A minibinder against a Streptomyces alpha/beta fold hydrolase

The surface that the binder covered on this Streptomyces alpha/beta fold hydrolase consisted of a beta strand and neighboring helices and loops. All structures and effects described here came from computer prediction, and none was measured.

Target sequence: MPTRAVGLDVTGETRRQVARLREDEPWFPTAFAALEAITEGTGTDWDAISPVLYGRWDATARRHHADSQPPNMEAVTRFGEDDAFDPPATRTALAQMTVPVLLLAGEFDLNSPPETVAAFADLFPDARLSVQPGAGHYPWLDDPERFTAVAADFLARP

Starting binder, 63 residues: FFNDLDDYSGPIVILLDQMMGRMLILSMKDGKYKARIVGKDSVERFDIDDDDELIDFINKHRI

A model of the two together, with the target as the first chain:
């Protein structure tokens, strides 16, 4: 997890808070119970939590999920084992990047919550956060026109 | 390990891929996108001509 490189961990409580933003959705009771079981170490049903990853649990999201594999846990583990154990040095390096930075986050992304991404953005001298409304972990899938427009507009700045 | 961030001279956009342990970094040069997918021990670089290609690229790489 990239934010662990700077000493920022996403807690189970934070994931539950983000999930509860959509507690009125038809899929929520099943997905939230699965999330709690995984957090407590009593469950392993990653398919049941899948609606939480998307801004809308529609046919497009279902197709995308069906074509995906479980998260690459080997890559995630390797990232957590590397230079991430020296957060002060990493934070110092980011503090010297003076170029304009835009960080993108989905409003409902429980793995990269806007609050966590905002804390990460604060490590850069000239950074801002753009939260994409209604988006989950895949903002380009949930609203490709908004994702592209926000990115292109920022990158075109002098 | 964030060493690949220090050679940028203009605006960048960062998208964190916490589930895959990577990040996407977008920049622009000569009106075209430059993309880097940065992992723990890897950096992959791509040239992307327009917005439609960018979306296809991100979907292909599952960021």
């Amino acid at each position: 997890m990239p934010t662990r490189a700077v000493g920022l961990d996403v807690t189970g409580e934070t994931r539950r808070q983000v999930a509860r933003l959509r507690e009125d959705e038809p899929w929520f009771p099943t997905a939230f119970a699965a999330l709690e079981a995984i957090t407590e170490g009593t469950g392993t049903d990653w398919d049941a939590i899948s609606p939480v990853l998307y801004g809308r649990w529609d046919a497009t999201a279902r197709r995308h999920h069906a074509d995906s594999q479980p998260p690459n846990m080997e890559a995630v583990t390797r990232f957590g084992e590397d230079d991430a154990f020296d957060p002060p040095a990493t934070r110092t390096a980011l503090a010297q990047m003076t170029v304009p930075v835009l960080l993108l986050a989905g409003e409902f992304d429980l793995n990269s919550p806007p609050e966590t991404v905002a804390a990460f953005a604060d490590l850069f001298p000239d950074a801002r956060l753009s939260v994409q409304p209604g988006a989950g972990h895949y903002p380009w899938l949930d609203d490709p026109e908004r994702f592209t427009a926000v990115a292109a507009d920022f990158l075109a700045r002098p | 390990f964030f060493n690949d961030l220090d050679d940028y001279s203009g605006p960048i956009v960062i998208l964190l891929d916490q589930m895959m342990g990577r990040m996407l970094i977008l920049s622009m040069k000569d009106g075209k996108y430059k993309a880097r997918i940065v992992g723990k021990d890897s950096v992959e670089r791509f040239d992307i001509d327009d917005d439609d290609e960018l979306i296809d690229f991100i979907n292909k790489h599952r960021i």

Each variant was built on the incumbent, the best design so far, and compared with it. Replaced residues belong to the binder, and the residues they contact belong to the target.

The first variant had lysine in place of Val13, methionine in place of Leu15 and isoleucine in place of Met28. Val13 had packed against Leu102, Leu104, Ala151, Phe154 and Leu155, Leu15 against Leu104, Trp140 and Phe147, and Met28 against Leu155. Honestly, the prediction looked like a large step backward. The methionine kept only Phe147, and the lysine put a charge among hydrophobic side chains, a plausible cause.

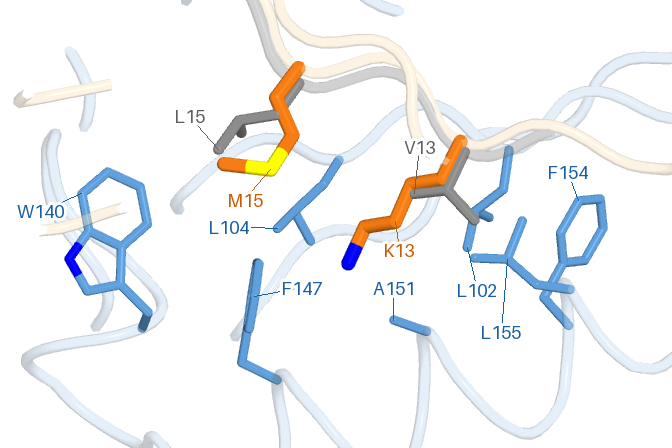
Lysine in place of Val13 and methionine in place of Leu15 near target Leu102, Leu104 and Phe147, with old side chains gray, new ones orange and target residues blue. These views use one predicted model apiece and draw its polar contacts as dashes; the text goes by what most predictions agree on, which may be fewer bonds.

Next came valine in place of Leu5, lysine in place of Arg62 and leucine in place of Ile63. These loop residues had touched Met97, His64 and Ser68, and Trp140, respectively. The variant showed essentially unchanged predicted binding. The lysine hydrogen-bonded to the Asp67 backbone instead, and the other two kept their partners, as befits conservative replacements.

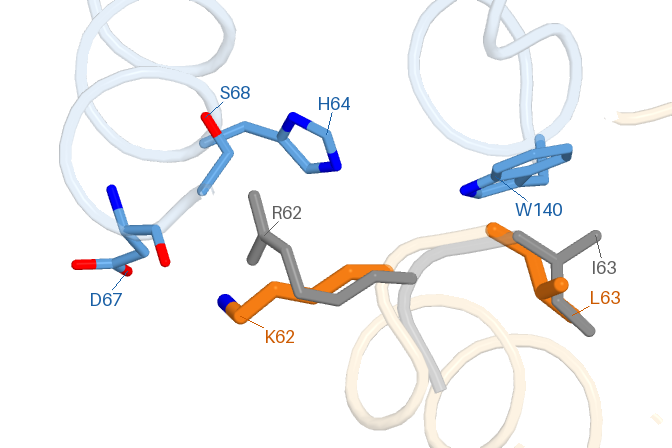
Lysine in place of Arg62 and leucine in place of Ile63, with target His64, Asp67, Ser68 and Trp140.

The third variant carried leucine in place of Ile14, glutamate in place of Leu26 and glycine in place of Ser27. Ile14 had paired with the backbone of Leu102 and Leu104 and packed against Val101, Leu103 and Phe124; the others only grazed Leu155. With these in place, modelled binding was far weaker than the incumbent's. The leucine lost the Leu104 bond and the Val101 contact. Pairing may have suffered, though glutamate and glycine could also have unsettled the binder's second strand.

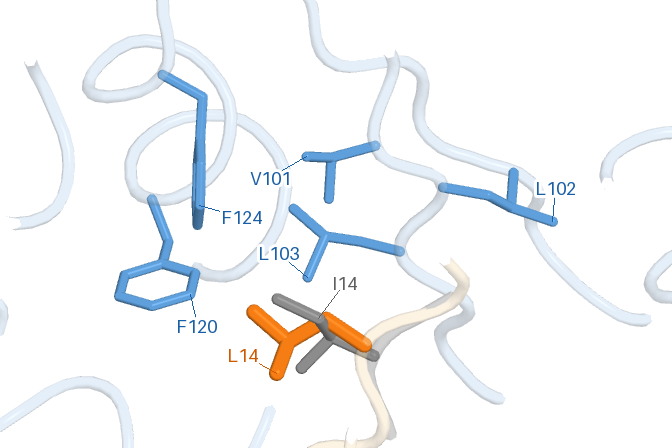
Leucine in place of Ile14, with target Val101, Leu102, Leu103 and Phe124.

Methionine in place of Leu15 was then combined with arginine in place of Tyr33, which had touched Leu155, and valine in place of Ile63, which had touched Trp140. The predicted outcome was no real change in binding. Both of those contacts disappeared, but the methionine kept all three of the leucine's partners. This suggested that it had not, alone, caused the first variant's loss.

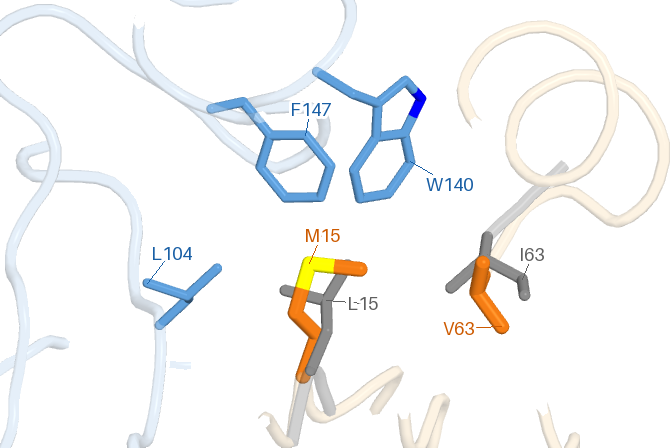
Methionine in place of Leu15 and valine in place of Ile63, with target Leu104, Trp140 and Phe147.

The fifth variant had valine in place of Ile14, on the pairing strand, and tryptophan in place of both Arg22 and Ser27, which had brushed Pro2 and Leu155. Put simply, it was predicted to stick much as before. The tryptophans stayed marginal. Valine lost Val101 and Phe124 but kept both backbone partners, perhaps because beta-branched residues favor strands.

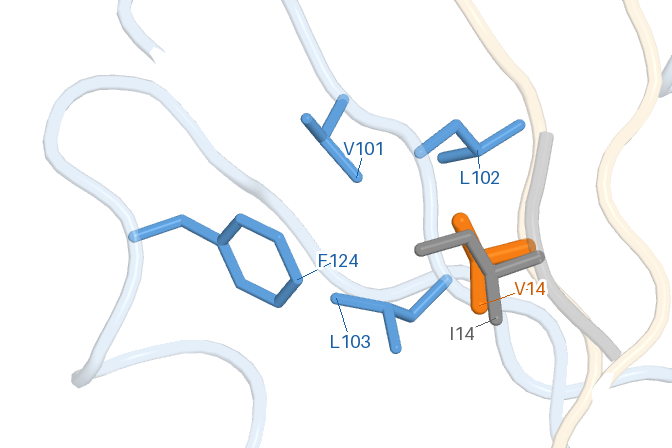
Valine in place of Ile14, with target Val101, Leu102, Leu103 and Phe124.

Valine in place of Asp17, leucine in place of Gln18 and tryptophan in place of Gly21 followed. Gln18 had hydrogen-bonded to Thr3 and packed against Met1, Pro2, Asn111 and Ser112, while the other two made only glancing contacts. The modelled result looked like a step backward. The tryptophan reached Met1, Phe79, Gly80 and Phe85, but leucine lost the Thr3 bonds, which the added packing may not have repaid.

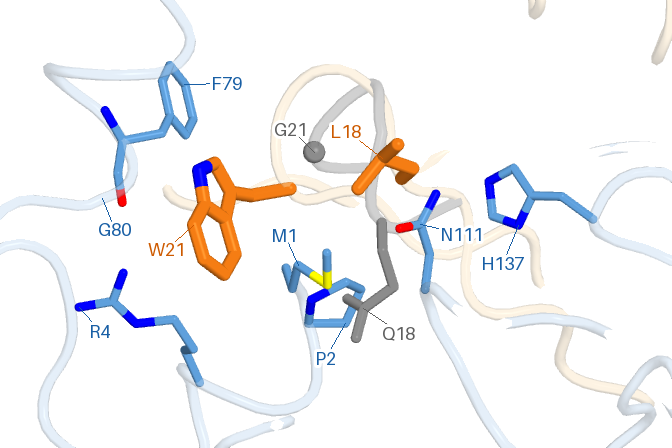
Leucine in place of Gln18 and tryptophan in place of Gly21, with target Met1, Phe79, Asn111 and His137.

The seventh variant had glycine in place of Met19, threonine in place of Met20 and proline in place of Gly21. Met19 had rested on Pro71 and Asn111, Met20 on Asn72, and Gly21 lightly near Met1. It showed much poorer predicted binding. The binder shifted and both methionines' packing was lost. Moving glycine and adding proline may have reshaped this turn.

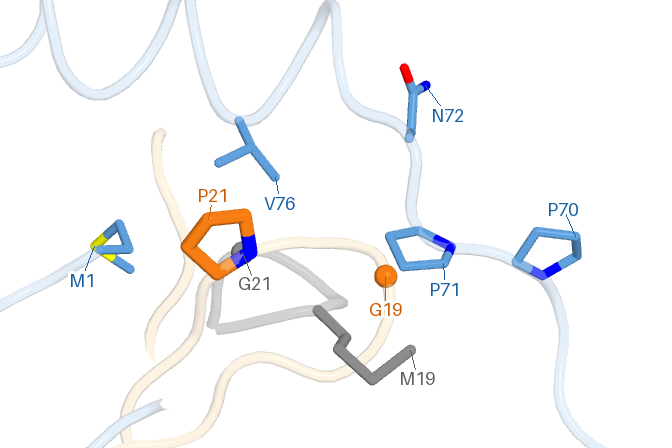
Glycine in place of Met19 and proline in place of Gly21 near target Met1, Pro71 and Asn72, with the old binder laid onto the new pose.

Then came isoleucine in place of Ser9, valine in place of Leu26 and arginine in place of Lys40. The first two had skimmed Val99 and Leu155, and Lys40 had lain against Phe79. With these replacements, computed binding was about the same as the incumbent's. Arginine added Phe85 and a bond to the Asp82 backbone, but these peripheral gains brought no evident benefit.

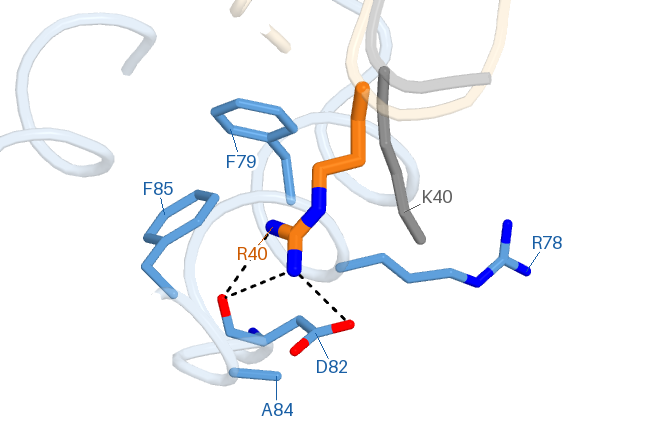
Arginine in place of Lys40, with target Phe79, Asp82 and Phe85.

The ninth variant used tyrosine in place of Leu5, alanine in place of Met19 and tyrosine in place of Ile55, whose partners had been Met97, Pro71 and Asn111, and Pro144, respectively. The outcome was no real change in predicted binding. The tyrosines kept those partners, and alanine bonded to Asn111 through its backbone, so a long side chain at 19 seemed dispensable.

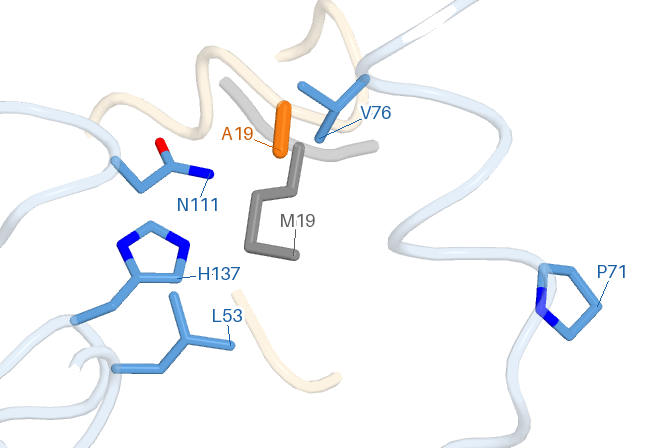
Alanine in place of Met19, with target Pro71, Val76 and Asn111.

Next were tyrosine in place of Phe1, proline in place of Leu16 and serine in place of Lys40. Phe1 had touched Ala5 and Phe79, Leu16 had touched Phe120, and Lys40 had touched Phe79. Put simply, the binder was expected to stick about as before. Tyrosine made no lasting contact, while proline found Pro2 and Val117 and serine found Phe85, possibly offsetting the losses.

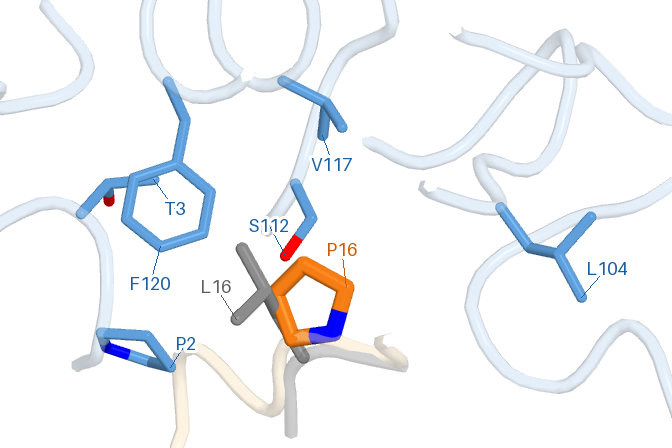
Proline in place of Leu16, with target Pro2, Val117 and Phe120.

The eleventh variant had glutamate in place of Pro11, leucine in place of Ile55 and phenylalanine in place of Ile63. Pro11 had packed against Pro100, Phe154 and Arg157, Ile55 against Pro144, and Ile63 against Trp140. Honestly, the prediction looked like an improvement, and all three were carried forward. Glutamate traded Arg157 for Leu155, leucine added Thr148, and phenylalanine only grazed His137, Tyr138 and Trp140. Better helix packing might have helped, but the contacts did not clearly explain the gain.

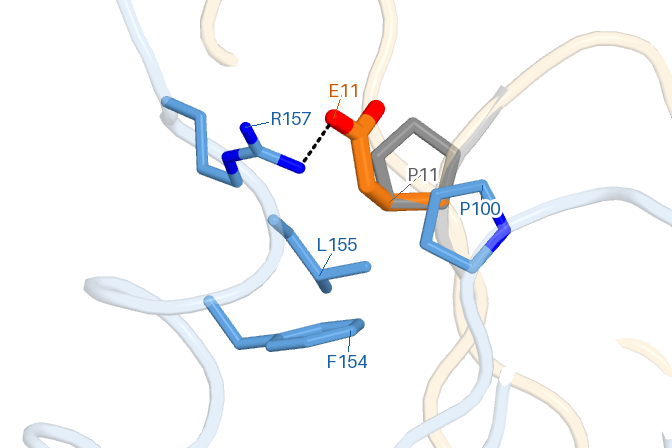
Glutamate in place of Pro11, with target Pro100, Phe154, Leu155 and Arg157.

The new incumbent received proline in place of Glu11, glutamate in place of Gln18 and leucine in place of Ile58. Glu11 had touched Pro100, Phe154 and Leu155, Gln18 had bonded to Thr3, and Ile58 had packed against Trp140 and Phe147. The variant showed better predicted binding and became the incumbent. Proline regained its original contacts, and leucine kept the isoleucine's. Glutamate retained the Thr3 bonds and added backbone bonds to Met1, Asn111 and Ser112. That richer network was a plausible contributor, though no variant isolated it.

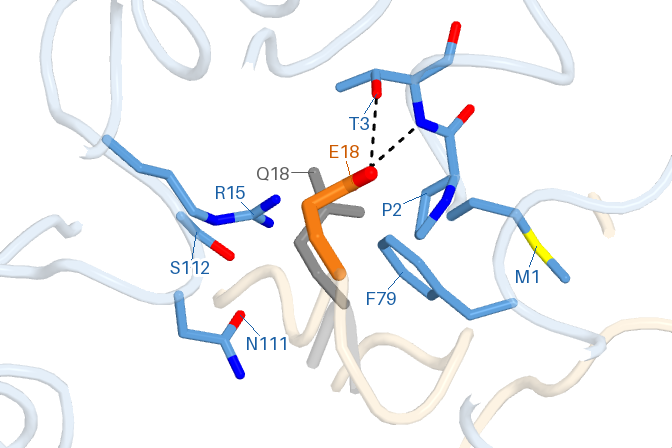
Glutamate in place of Gln18, with target Met1, Thr3, Asn111 and Ser112.

The thirteenth variant had phenylalanine in place of Leu5, alanine in place of Asn59 and tyrosine in place of Phe63. Leu5 had touched Met97, while Asn59 packed against Trp140 and Phe63 now bonded to it through its backbone. With these in place, predicted binding was far weaker than the incumbent's. The binder shifted, alanine scarcely reached Trp140, and tyrosine's backbone bonded to Tyr138 instead. A loosened hold on Trp140 may have been responsible.

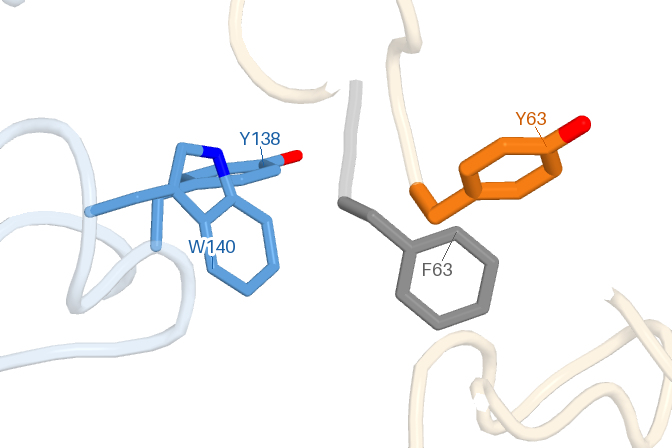
Tyrosine in place of Phe63, with target Tyr138 and Trp140.

Tryptophan in place of both Arg22 and Leu26 came next, with asparagine in place of Lys40. The first two had brushed Pro2 and Leu155, and Lys40 now formed a salt bridge with Asp83. The computed outcome was a large loss of binding. The bridge vanished, and the tryptophan at 22 packed against Pro2, Val6, Thr90, Leu94 and Phe120, a patch largely used by binder Phe2, which lost Val6. Crowding was possible here, although this tryptophan had been tolerated when it stayed marginal.

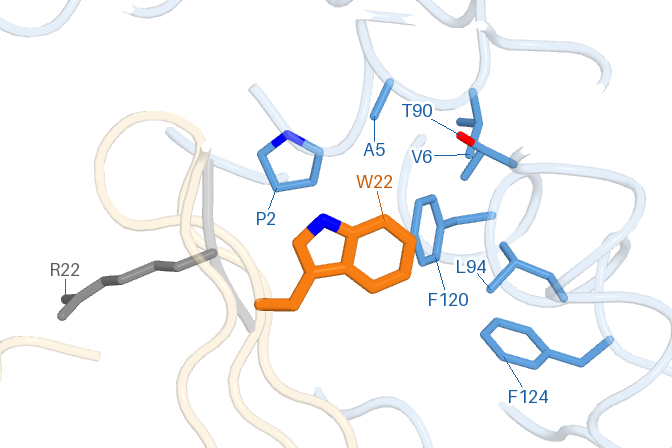
Tryptophan in place of Arg22 near target Val6, Thr90, Leu94 and Phe120, with the old binder laid onto the new pose.

The fifteenth variant had asparagine in place of both Asp17 and Ser27, and arginine in place of Phe63. Asp17 now bonded to Asn111 and touched His137, Ser27 grazed Leu155, and Phe63 bonded to Trp140. Put simply, it was predicted to stick far less tightly. The binder shifted, neither asparagine held a contact, and arginine left Trp140. Losing two polar anchors together probably mattered.

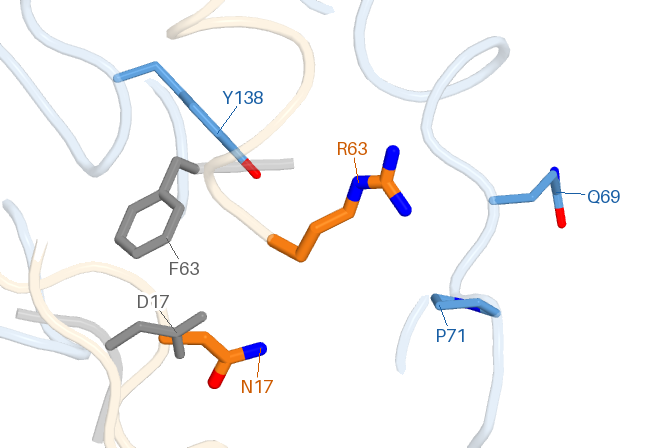
Arginine in place of Phe63 and asparagine in place of Asp17 near target Gln69, Pro71 and Tyr138, with the old binder laid onto the new pose.

Isoleucine in place of Pro11, leucine in place of Asp17 and glutamine in place of Arg62 followed. Pro11 had rested on Pro100, Phe154 and Arg157, Asp17 had bonded to Asn111, and Arg62 to His64. The modelled result looked like a large step backward. Both hydrogen-bond contacts were lost, and isoleucine took up the pairing with Pro100 and Leu102 that binder Ile12 had made, suggesting that the strand had slipped out of register.

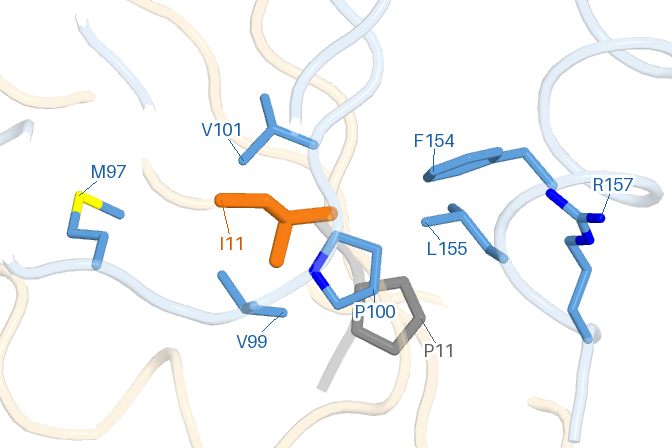
Isoleucine in place of Pro11, with target Val99, Pro100, Val101 and Phe154.

The seventeenth variant had phenylalanine in place of Ile12, arginine in place of Lys40 and methionine in place of Leu55. These had contacted Val99 and Val101, Asp83, and Pro144 and Thr148, respectively. It showed poorer predicted binding. Phenylalanine kept the backbone pairing but traded Val101 for Met97, arginine formed no salt bridge, and methionine moved to Trp140 and Phe147. Any of these could have contributed.

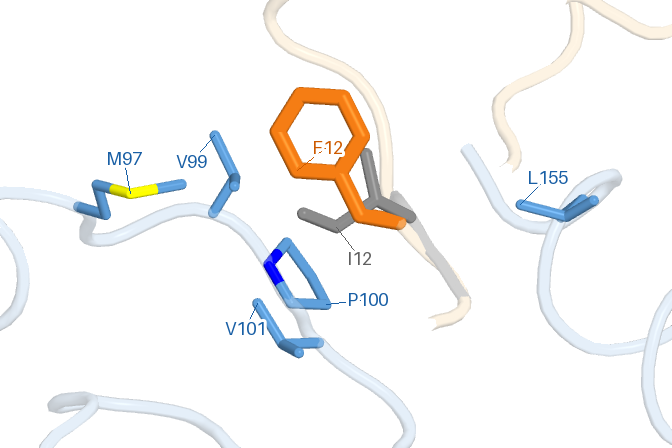
Phenylalanine in place of Ile12, with target Met97, Val99, Pro100 and Val101.

The twelfth variant was the best overall, with a confidently modelled interface and far better predicted binding than the start. It differed from the start at binder Glu18, Leu55, Leu58 and Phe63.

Final binder: FFNDLDDYSGPIVILLDEMMGRMLILSMKDGKYKARIVGKDSVERFDIDDDDELLDFLNKHRF

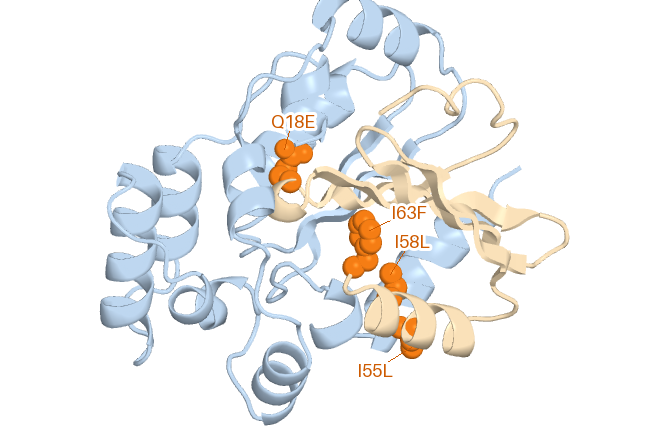
The final complex, with the target pale blue, the binder pale orange and side chains that differ from the start as orange spheres.

Although every variant mixed several replacements, the predictions favored a binder strand paired in register with target Pro100, Leu102 and Leu104. That meant beta-branched hydrophobic residues at binder positions 12 to 14, and leucine or methionine at 15. Around the strand, they favored binder Phe2 against target Leu94 and Phe120, and leucines at binder 55 and 58 along target Pro144, Thr148, Trp140 and Phe147.

The favored polar anchors were binder Asp17 and Glu18 at target Asn111, Ser112 and Thr3, binder Lys40 at target Asp83, and binder Arg62 and the Phe63 backbone at target His64 and Trp140. The predictions argued against charge at binder 13, hydrophobic replacements at 17 and 18, glycine and proline rearranged in the following turn, and bulk that crowds binder Phe2.